The target is a bacterial TfoX N-terminal domain-containing protein.

Target sequence: MAKVQSEVSADKLALFDKLVATFPEVQLKGATVPYTSLNGHMFSYLSKTGTLALRLPEGVRESFLKKYKARLCEQYGVVQKEYVEVPDALLRNTSALSKYFALSLAHVGALKPKSASKNESGDTHATSNAQAMPRGQR

Starting minibinder: NLSPEKQAKLRRVLRRIRRLKRAIAIGNRARRNLEAILAEGDISGDAREDTEWLLRNVRNAIKALKLALFYSEVDIPN

This is the structural model for those sequences.
């Protein structure tokens, strides 16, 4: 479906803006990728394909995936383990979606702020999945 | 229409993106060579296990680079 991508993007952006507007403490940021963050923690964004991605805590995330038969977001073929894809039907239901947006906001609000307390060498909380070398490494 | 500060940030972000794309291309070449070694079947025992370990780590590094690329795109200023 090589339809009008600019129309889809504009419609999706308007819905994202409507959602964010229900949270006065949250500002919609970004240019190429519209997003929201709190204290340096991104928690929602609108992908280039017009899919809203939402960062959720583990229990809520698992329930969301099951309830909406949704999937985790992928970027460049890589799974973002904390982000769910918001189905279009839910995106069009701002009242229902705002419940999950609030949970996402509360989740990142409980994290240590990145911009306020980091050392100059400050690092992100990268998922450390380095595998130990087989036999012979100590 | 960008301020001088945003223009400087844009240049830095675009440079980081170019470097990440180059790093991903290099990683993919390493991955393909390791896959070829394993597919040719002349390697066994400890040497094969070490090579499989290297392939897993290279694949994981490529994944991390791809996510870094995405987050760098989010950083493009307006």
């Amino acid at each position: 479906m090589a339809k009008v991508q600019s129309e889809v993007s504009a419609d999706k952006l308007a819905l994202f803006d409507k959602l964010v507007a229900t949270f006065p403490e949250v500002q919609l940021k970004g240019a190429t990728v519209p997003y929201t963050s709190l204290n340096g923690h991104m928690f929602s964004y609108l992908s280039k394909t017009g899919t809203l991605a939402l960062r959720l805590p583990e229990g809520v995330r698992e329930s969301f995936l099951k309830k909406y038969k949704a999937r985790l977001c992928e970027q460049y073929g890589v799974v973002q383990k904390e982000y769910v894809e918001v189905p279009d039907a839910l995106l069009r239901n701002t009242s229902a979606l705002s419940k999950y947006f609030a949970l996402s906001l509360a989740h990142v609000g409980a994290l240590k702020p990145k911009s306020a307390s980091k050392n100059e060498s400050g690092d992100t909380h990268a998922t450390s999945n380095a595998q130990a070398m087989p036999r012979g490494q100590r | 229409n960008l301020s001088p500060e945003k223009q400087a940030k844009l240049r830095r972000v675009l440079r980081r993106i170019r470097r990440l794309k180059r790093a991903i291309a290099i990683g993919n070449r390493a991955r393909r060579n390791l896959e070829a070694i394993l597919a040719e079947g002349d390697i066994s025992g400890d040497a094969r296990e070490d090579t499989e370990w290297l392939l897993r780590n290279v694949r994981n590094a490529i994944k991390a680079l791809k996510l870094a690329l995405f987050y760098s795109e989010v950083d493009i200023p307006n």

The structures and binding effects described here all came from computation, and none should be taken as an experimental result.

The first round made A64D, Y71E and D75E in the binder's second helix, and computed binding went up. A64 had had no stable partner, whereas D64 hydrogen-bonded to target N129, including its backbone. Nearby, binder N57 and N60 picked up hydrogen bonds to the backbone of target Q131 and N129, respectively. E71 still lay against target M42 but lacked the tyrosine's hydrogen bond to Q80, and E75 only grazed target Y35. Binder F70 also lost touch with target V33, and binder E73 gave up its salt bridge to K48. The new polar contacts along the target's loop plausibly outweighed these losses, though no single change could be credited. This design became the incumbent.

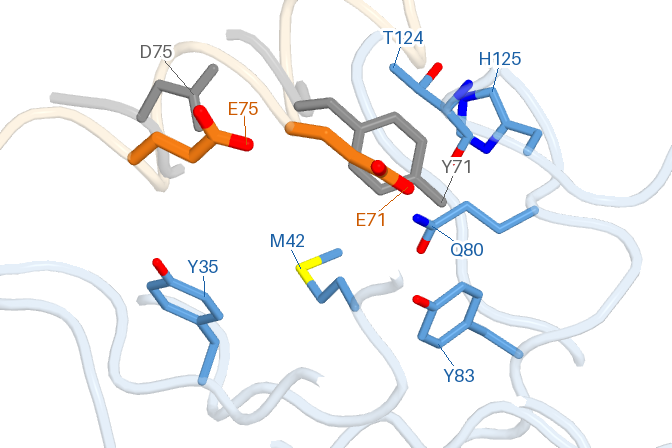
Y71E and D75E near target Y35, M42 and Q80, with old side chains in gray, new ones in orange and target residues in blue. Only one of the repeated predictions is pictured each time, with dashes for its possible hydrogen bonds; only those that persist from model to model count as bonds in the text.

Round two combined L67M, L69M and N78Q, which were predicted to weaken binding. M67 kept the leucine's contacts with target V78 and Q80 and reached Q75 as well. M69 stayed on target Y76, and Q78, in the binder's terminal loop, stayed on A31. Binder E71, however, came away from target M42. The contacts explained little here, although flexible methionines may have cost more to hold in place than leucines. The incumbent was kept.

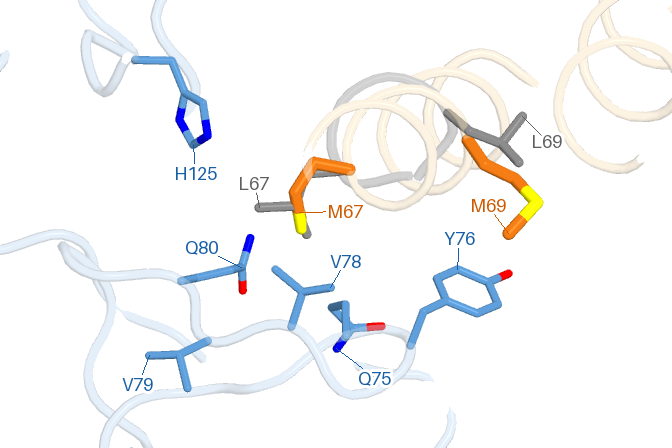
L67M and L69M beside target Q75, Y76, V78 and Q80.

With D50S, F70Y and E75S in round three, the modelled interaction got weaker, and the changes were dropped. Serine could not replace the salt bridge between D50 and target R135, and binder D46 lost its hold on that arginine too. Y70 touched the same target residues as the phenylalanine had, Y45, Q75 and Y76, while S75 remained marginal at Y35. Binder V74 gained contact with target M42, but the loss of charge pairing around R135 seemed the more consequential shift.

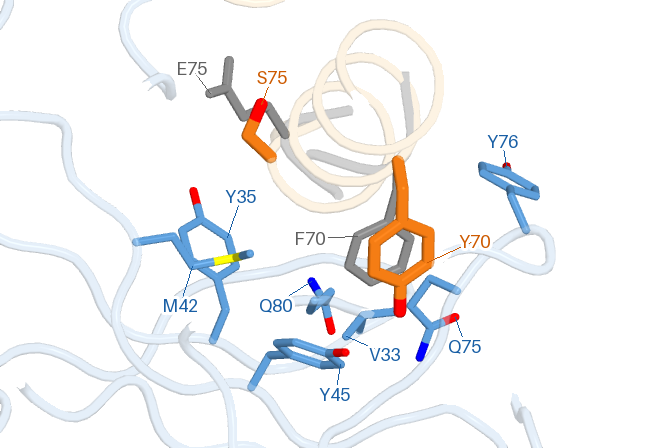
F70Y and E75S among target Y35, Y45, Q75 and Y76.

D46P, L67F and E75F came in round four and were predicted to diminish binding. The binder adopted a different pose. F67 left the leucine's site at target V78 and Q80 for V33, Y35, M42 and Y45, while F75 took up contact with V78. P46, with no charge to offer, lost the aspartate's salt bridge to target R135. The new aromatic rings found partners, but apparently in a less favorable arrangement, so the incumbent stood.

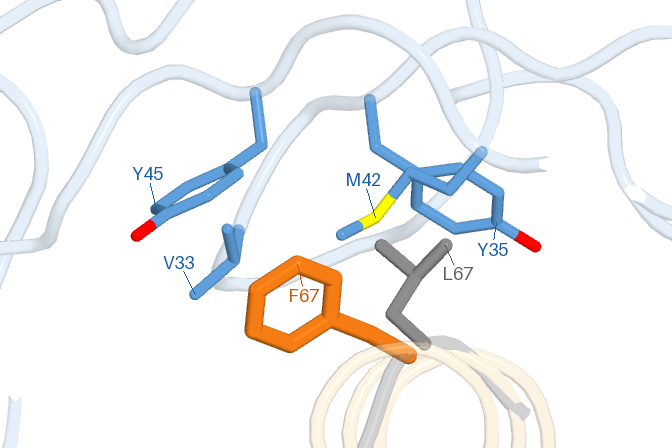
L67F against target V33, Y35, M42 and Y45, with the old binder laid onto the new pose.

Computed binding fell sharply in round five, with E49Q, L67Q and V74I. The variant could not be placed reliably on the target, so only the incumbent's contacts offered clues. There, E49 had formed a salt bridge with target R135, L67 had rested on V78 and Q80, and V74 had met V33 and Y35. Removing a charge, making a hydrophobic contact polar and enlarging a valine could each have contributed. None was carried forward.

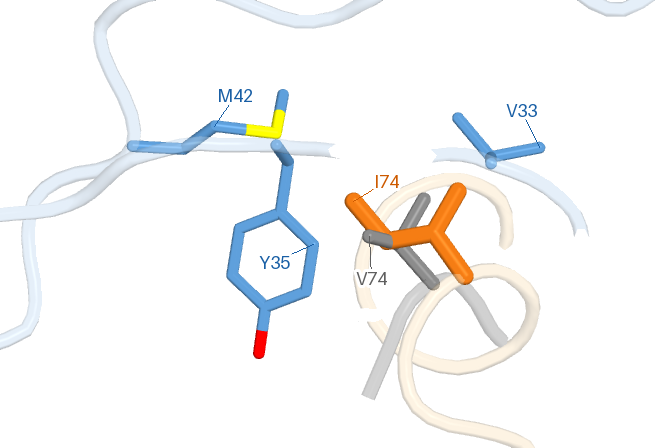
V74I near target V33, Y35 and M42.

Round six tried R16A, D50E and K63E, and the modelled interaction weakened. A16, in the binder's first helix, lost the arginine's salt bridge to target E120. E50 kept its charge but only brushed target M133, and binder positions 46, 49 and 50 all ceased to form salt bridges with R135. Side-chain length may therefore have mattered at 50 as well as charge. E63 stayed against target V78 and added a hydrogen bond to N129, but the set was discarded.

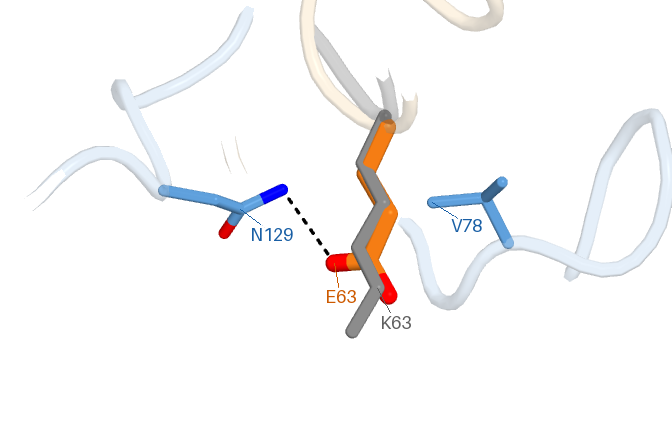
K63E beside target V78 and N129.

L67Q, A68S and S72N, in round seven, were predicted to weaken binding greatly and left the binder's placement uncertain. Neither A68 nor S72 had made a lasting target contact, which cast suspicion on the loss of leucine against target V78 and Q80. Glutamine at 67 had now appeared in two steep declines, consistent with a need for a nonpolar side chain there. Serine and asparagine could also have destabilized the helix. The incumbent remained.

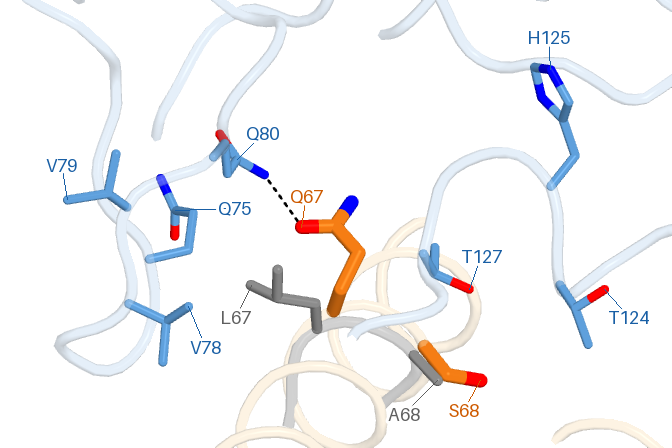
L67Q and A68S near target Q75, V78 and Q80.

In round eight, D50N, N57H and K63Y sent computed binding far down, with no dependable model of the complex. Asparagine removed the charge that D50 had paired with target R135. Histidine altered the reach of a side chain that had hydrogen-bonded to the backbone of target Q131, and tyrosine put a rigid ring where K63 had lain along V78. Their effects could not be separated, and all were set aside.

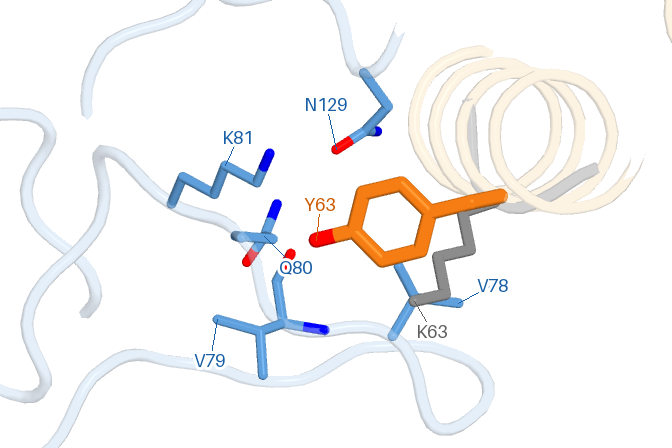
K63Y near target V78 and N129, with the variant laid onto the earlier design's pose.

The modelled interaction also got much weaker with round nine's D46S, K63E and F70L, and no trustworthy pose emerged. D46 had paired with target R135, K63 had touched V78, and F70 had sat among Y45, Q75 and Y76. K63E had been compatible with a defined complex in round six, so the lost acid or the lost ring looked more suspect. Leucine is hydrophobic, but it has no flat face to offer neighboring tyrosines. The incumbent was unchanged.

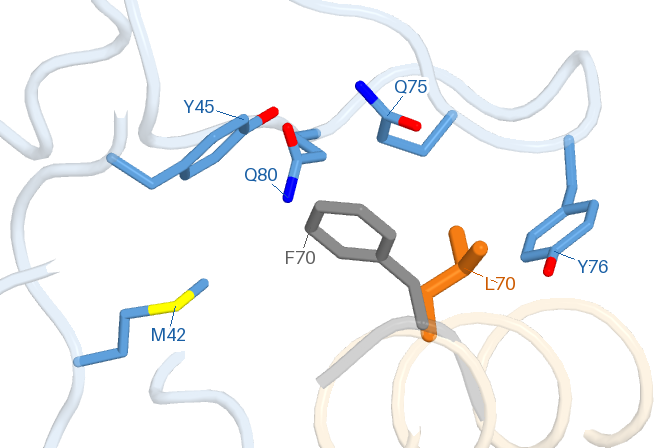
F70L among target Y45, Q75 and Y76, with the variant laid onto the earlier design's pose.

Round ten brought D50N, F70Y and E73D, a set predicted to diminish binding severely. Conservative as they looked, these changes left the binding mode unresolved and were not kept. N50 again lacked the charge for target R135, Y70 added a hydroxyl to the ring beside Y45 and Y76, and D73 shortened the side chain that had hydrogen-bonded to target Y76. Several small mismatches may have added up.

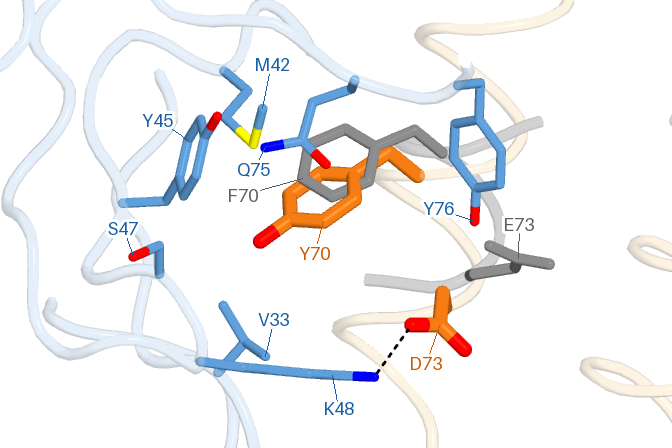
F70Y and E73D near target Y45, K48, Q75 and Y76.

For W53L, F70V and N78F in round eleven, computed binding dropped steeply and the binder found no convincing position. W53 had covered target A132, M133 and P134 while hydrogen-bonding to the backbone of A132, and a leucine side chain could supply neither that breadth nor that bond. V70 removed the ring from target Y45 and Y76, and F78 added bulk where asparagine had met A31. Losing aromatic contacts at two separate sites was a likely cause, and the incumbent stayed.

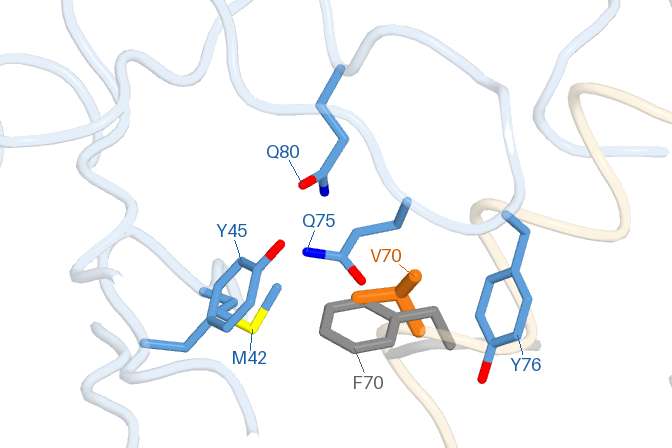
F70V near target Y45, Q75 and Y76.

Round twelve's D64N, K66M and F70Y were predicted to weaken binding markedly and were rejected. With the pose in doubt, new contacts could not be read. D64 had accepted hydrogen bonds from target N129, something a neutral amide might do less well, and K66 had lain across Y76 and V78. Tyrosine again replaced the phenylalanine beside target Y45, but its share of the decline remained unknown.

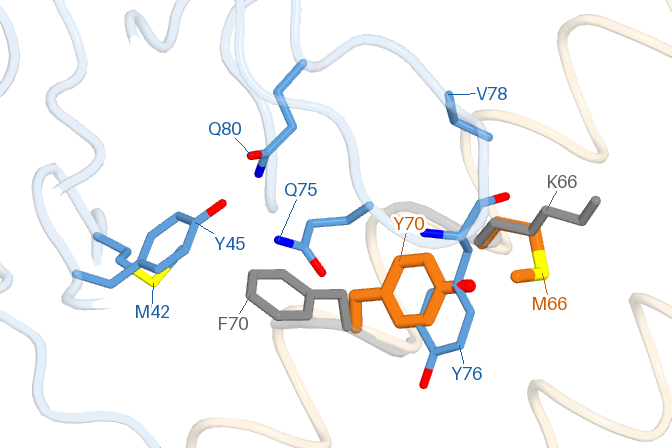
F70Y and K66M near target Y45, Y76 and V78, with the variant laid onto the earlier design's pose.

The modelled interaction became far weaker when round thirteen introduced L69P, F70M and E71N, and the complex was poorly defined. These consecutive residues had contacted target Y76, Y45, Q75 and M42. Proline lacks the backbone NH needed for helical hydrogen bonding, so P69 may have distorted this stretch, on top of the lost ring at 70 and the shorter side chain at 71. The incumbent was retained.

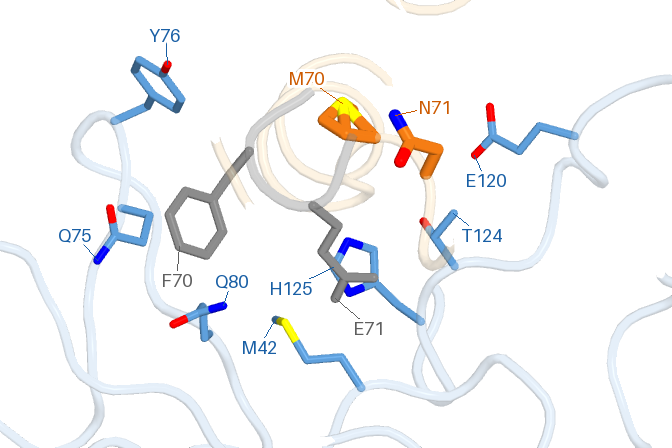
F70M and E71N near target M42, Q75 and Y76, with the variant laid onto the earlier design's pose.

Round fourteen made E40R, D46E and A47I, which were predicted to boost binding. Position 40, in the first helix, and position 47, in the second, had no persistent target contact before or after. E46 still lay against target R135 but without the aspartate's salt bridge. Farther along the helix, binder V74 gained contact with target M42 and E75 settled against Y35. The local contacts did not explain the gain, which may have come from a subtle shift in how the helix sat. This became the new incumbent.

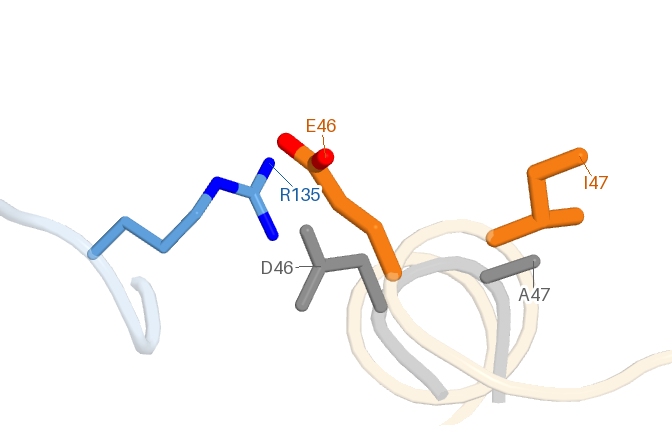
D46E and A47I beside target R135.

R56E, F70N and E71L followed in round fifteen, and computed binding went down heavily, leaving no credible pose. E56 reversed the charge of an arginine that had hydrogen-bonded to target Q131. N70 put a small polar group where the ring had met target Y45 and Y76. Leucine at 71 might have seemed a reasonable partner for target M42, but it could not be judged in this company. The changes were abandoned.

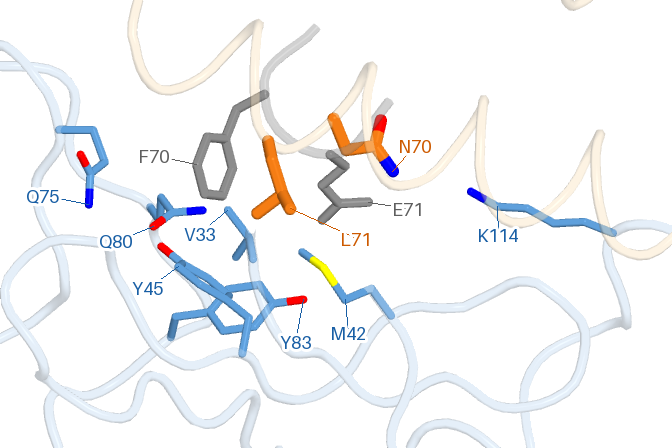
F70N and E71L near target M42, Y45, Q75 and Q80.

In round sixteen, R12K, N60R and K66E were predicted to diminish binding substantially, and the binder's position became unclear. R12 had only skimmed target A116, making the other changes likelier causes. N60 had hydrogen-bonded to the backbone of target N129, a close approach that arginine may have been too long to reproduce. E66 reversed the charge of the lysine lying over target Y76 and V78. The incumbent held.

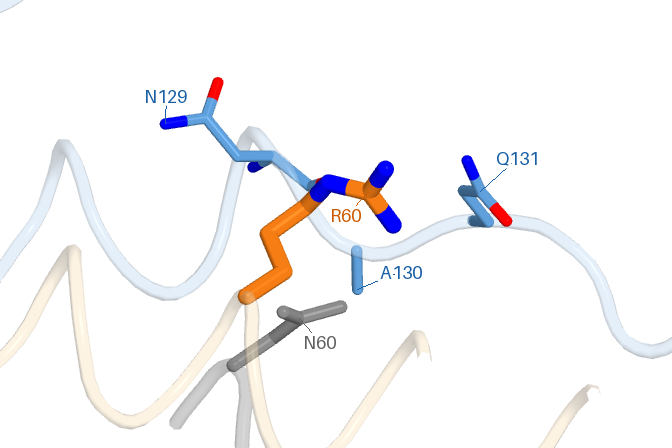
N60R beside target N129, A130 and Q131.

With N60S, D64A and E71Y in round seventeen, the modelled interaction got much weaker. S60 scarcely reached target N129 and A64 merely grazed A126, so the hydrogen bonds to N129 were gone. Y71 kept the contact with target M42 and restored the starting design's hydrogen bond to Q80. Elsewhere, binder E49 lost its salt bridge to target R135, L67 left Q80, and V74 left M42. The result suggested that holding N129 was worth more than the bond to Q80, and the variant was not adopted.

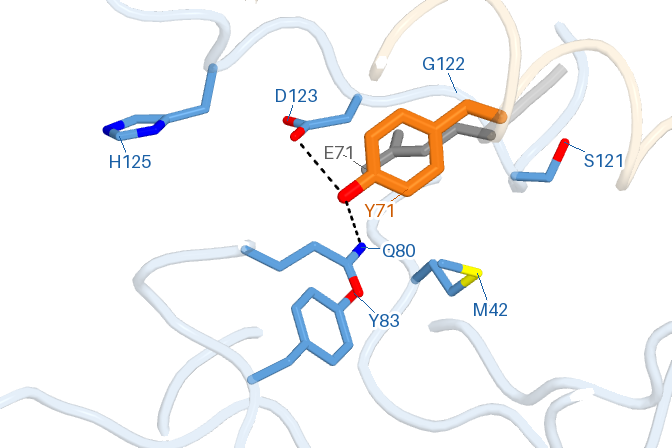
E71Y near target M42, Q80 and Y83.

The best design overall was the incumbent from round fourteen, carrying E40R, D46E, A47I, A64D, Y71E and D75E. It was predicted to bind far more strongly than the start, and its interface was modelled with confidence.

Final minibinder: NLSPEKQAKLRRVLRRIRRLKRAIAIGNRARRNLEAILARGDISGEIREDTEWLLRNVRNAIKDLKLALFESEVEIPN

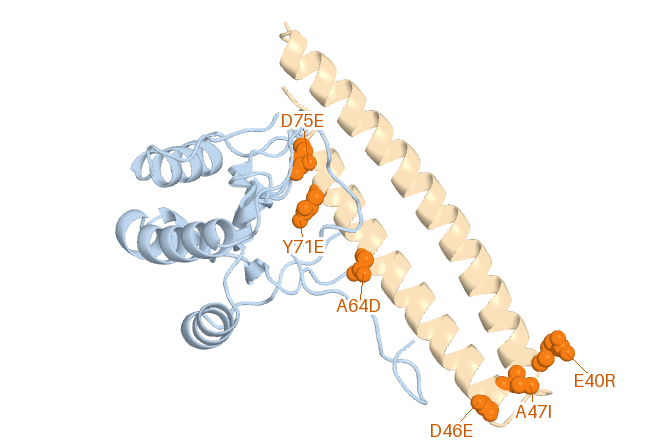
The whole final complex, with the target in pale blue, the binder in pale orange and side chains that differ from the start as orange spheres.

Because changes always came in groups, the preferences at individual positions remain inferences. The predictions favor a long, unbroken helix with acids at one end facing target R135: E49 and D50 for salt bridges, with E46 alongside. Next they favor a broad aromatic, W53, over target A132 to P134, followed by hydrogen-bonding side chains, R56 and N57 for target Q131 and N60 and D64 for target N129.

Toward the other end, they favor the aliphatic stems of K63 and K66 and a leucine at 67 around target V78, with L69 and E73 at target Y76. Phenylalanine at 70 suits target Y45, Q75 and Y76, and every variant that replaced it fared worse, even with tyrosine. A compact valine at 74 meets target V33, Y35 and M42, flanked by E71 and E75. The predictions argue against stripping the acids from around R135, giving up the hydrogen bonds to N129, putting a polar or bulkier residue at 67, losing the rings at 53 and 70, or placing proline within the binding helix.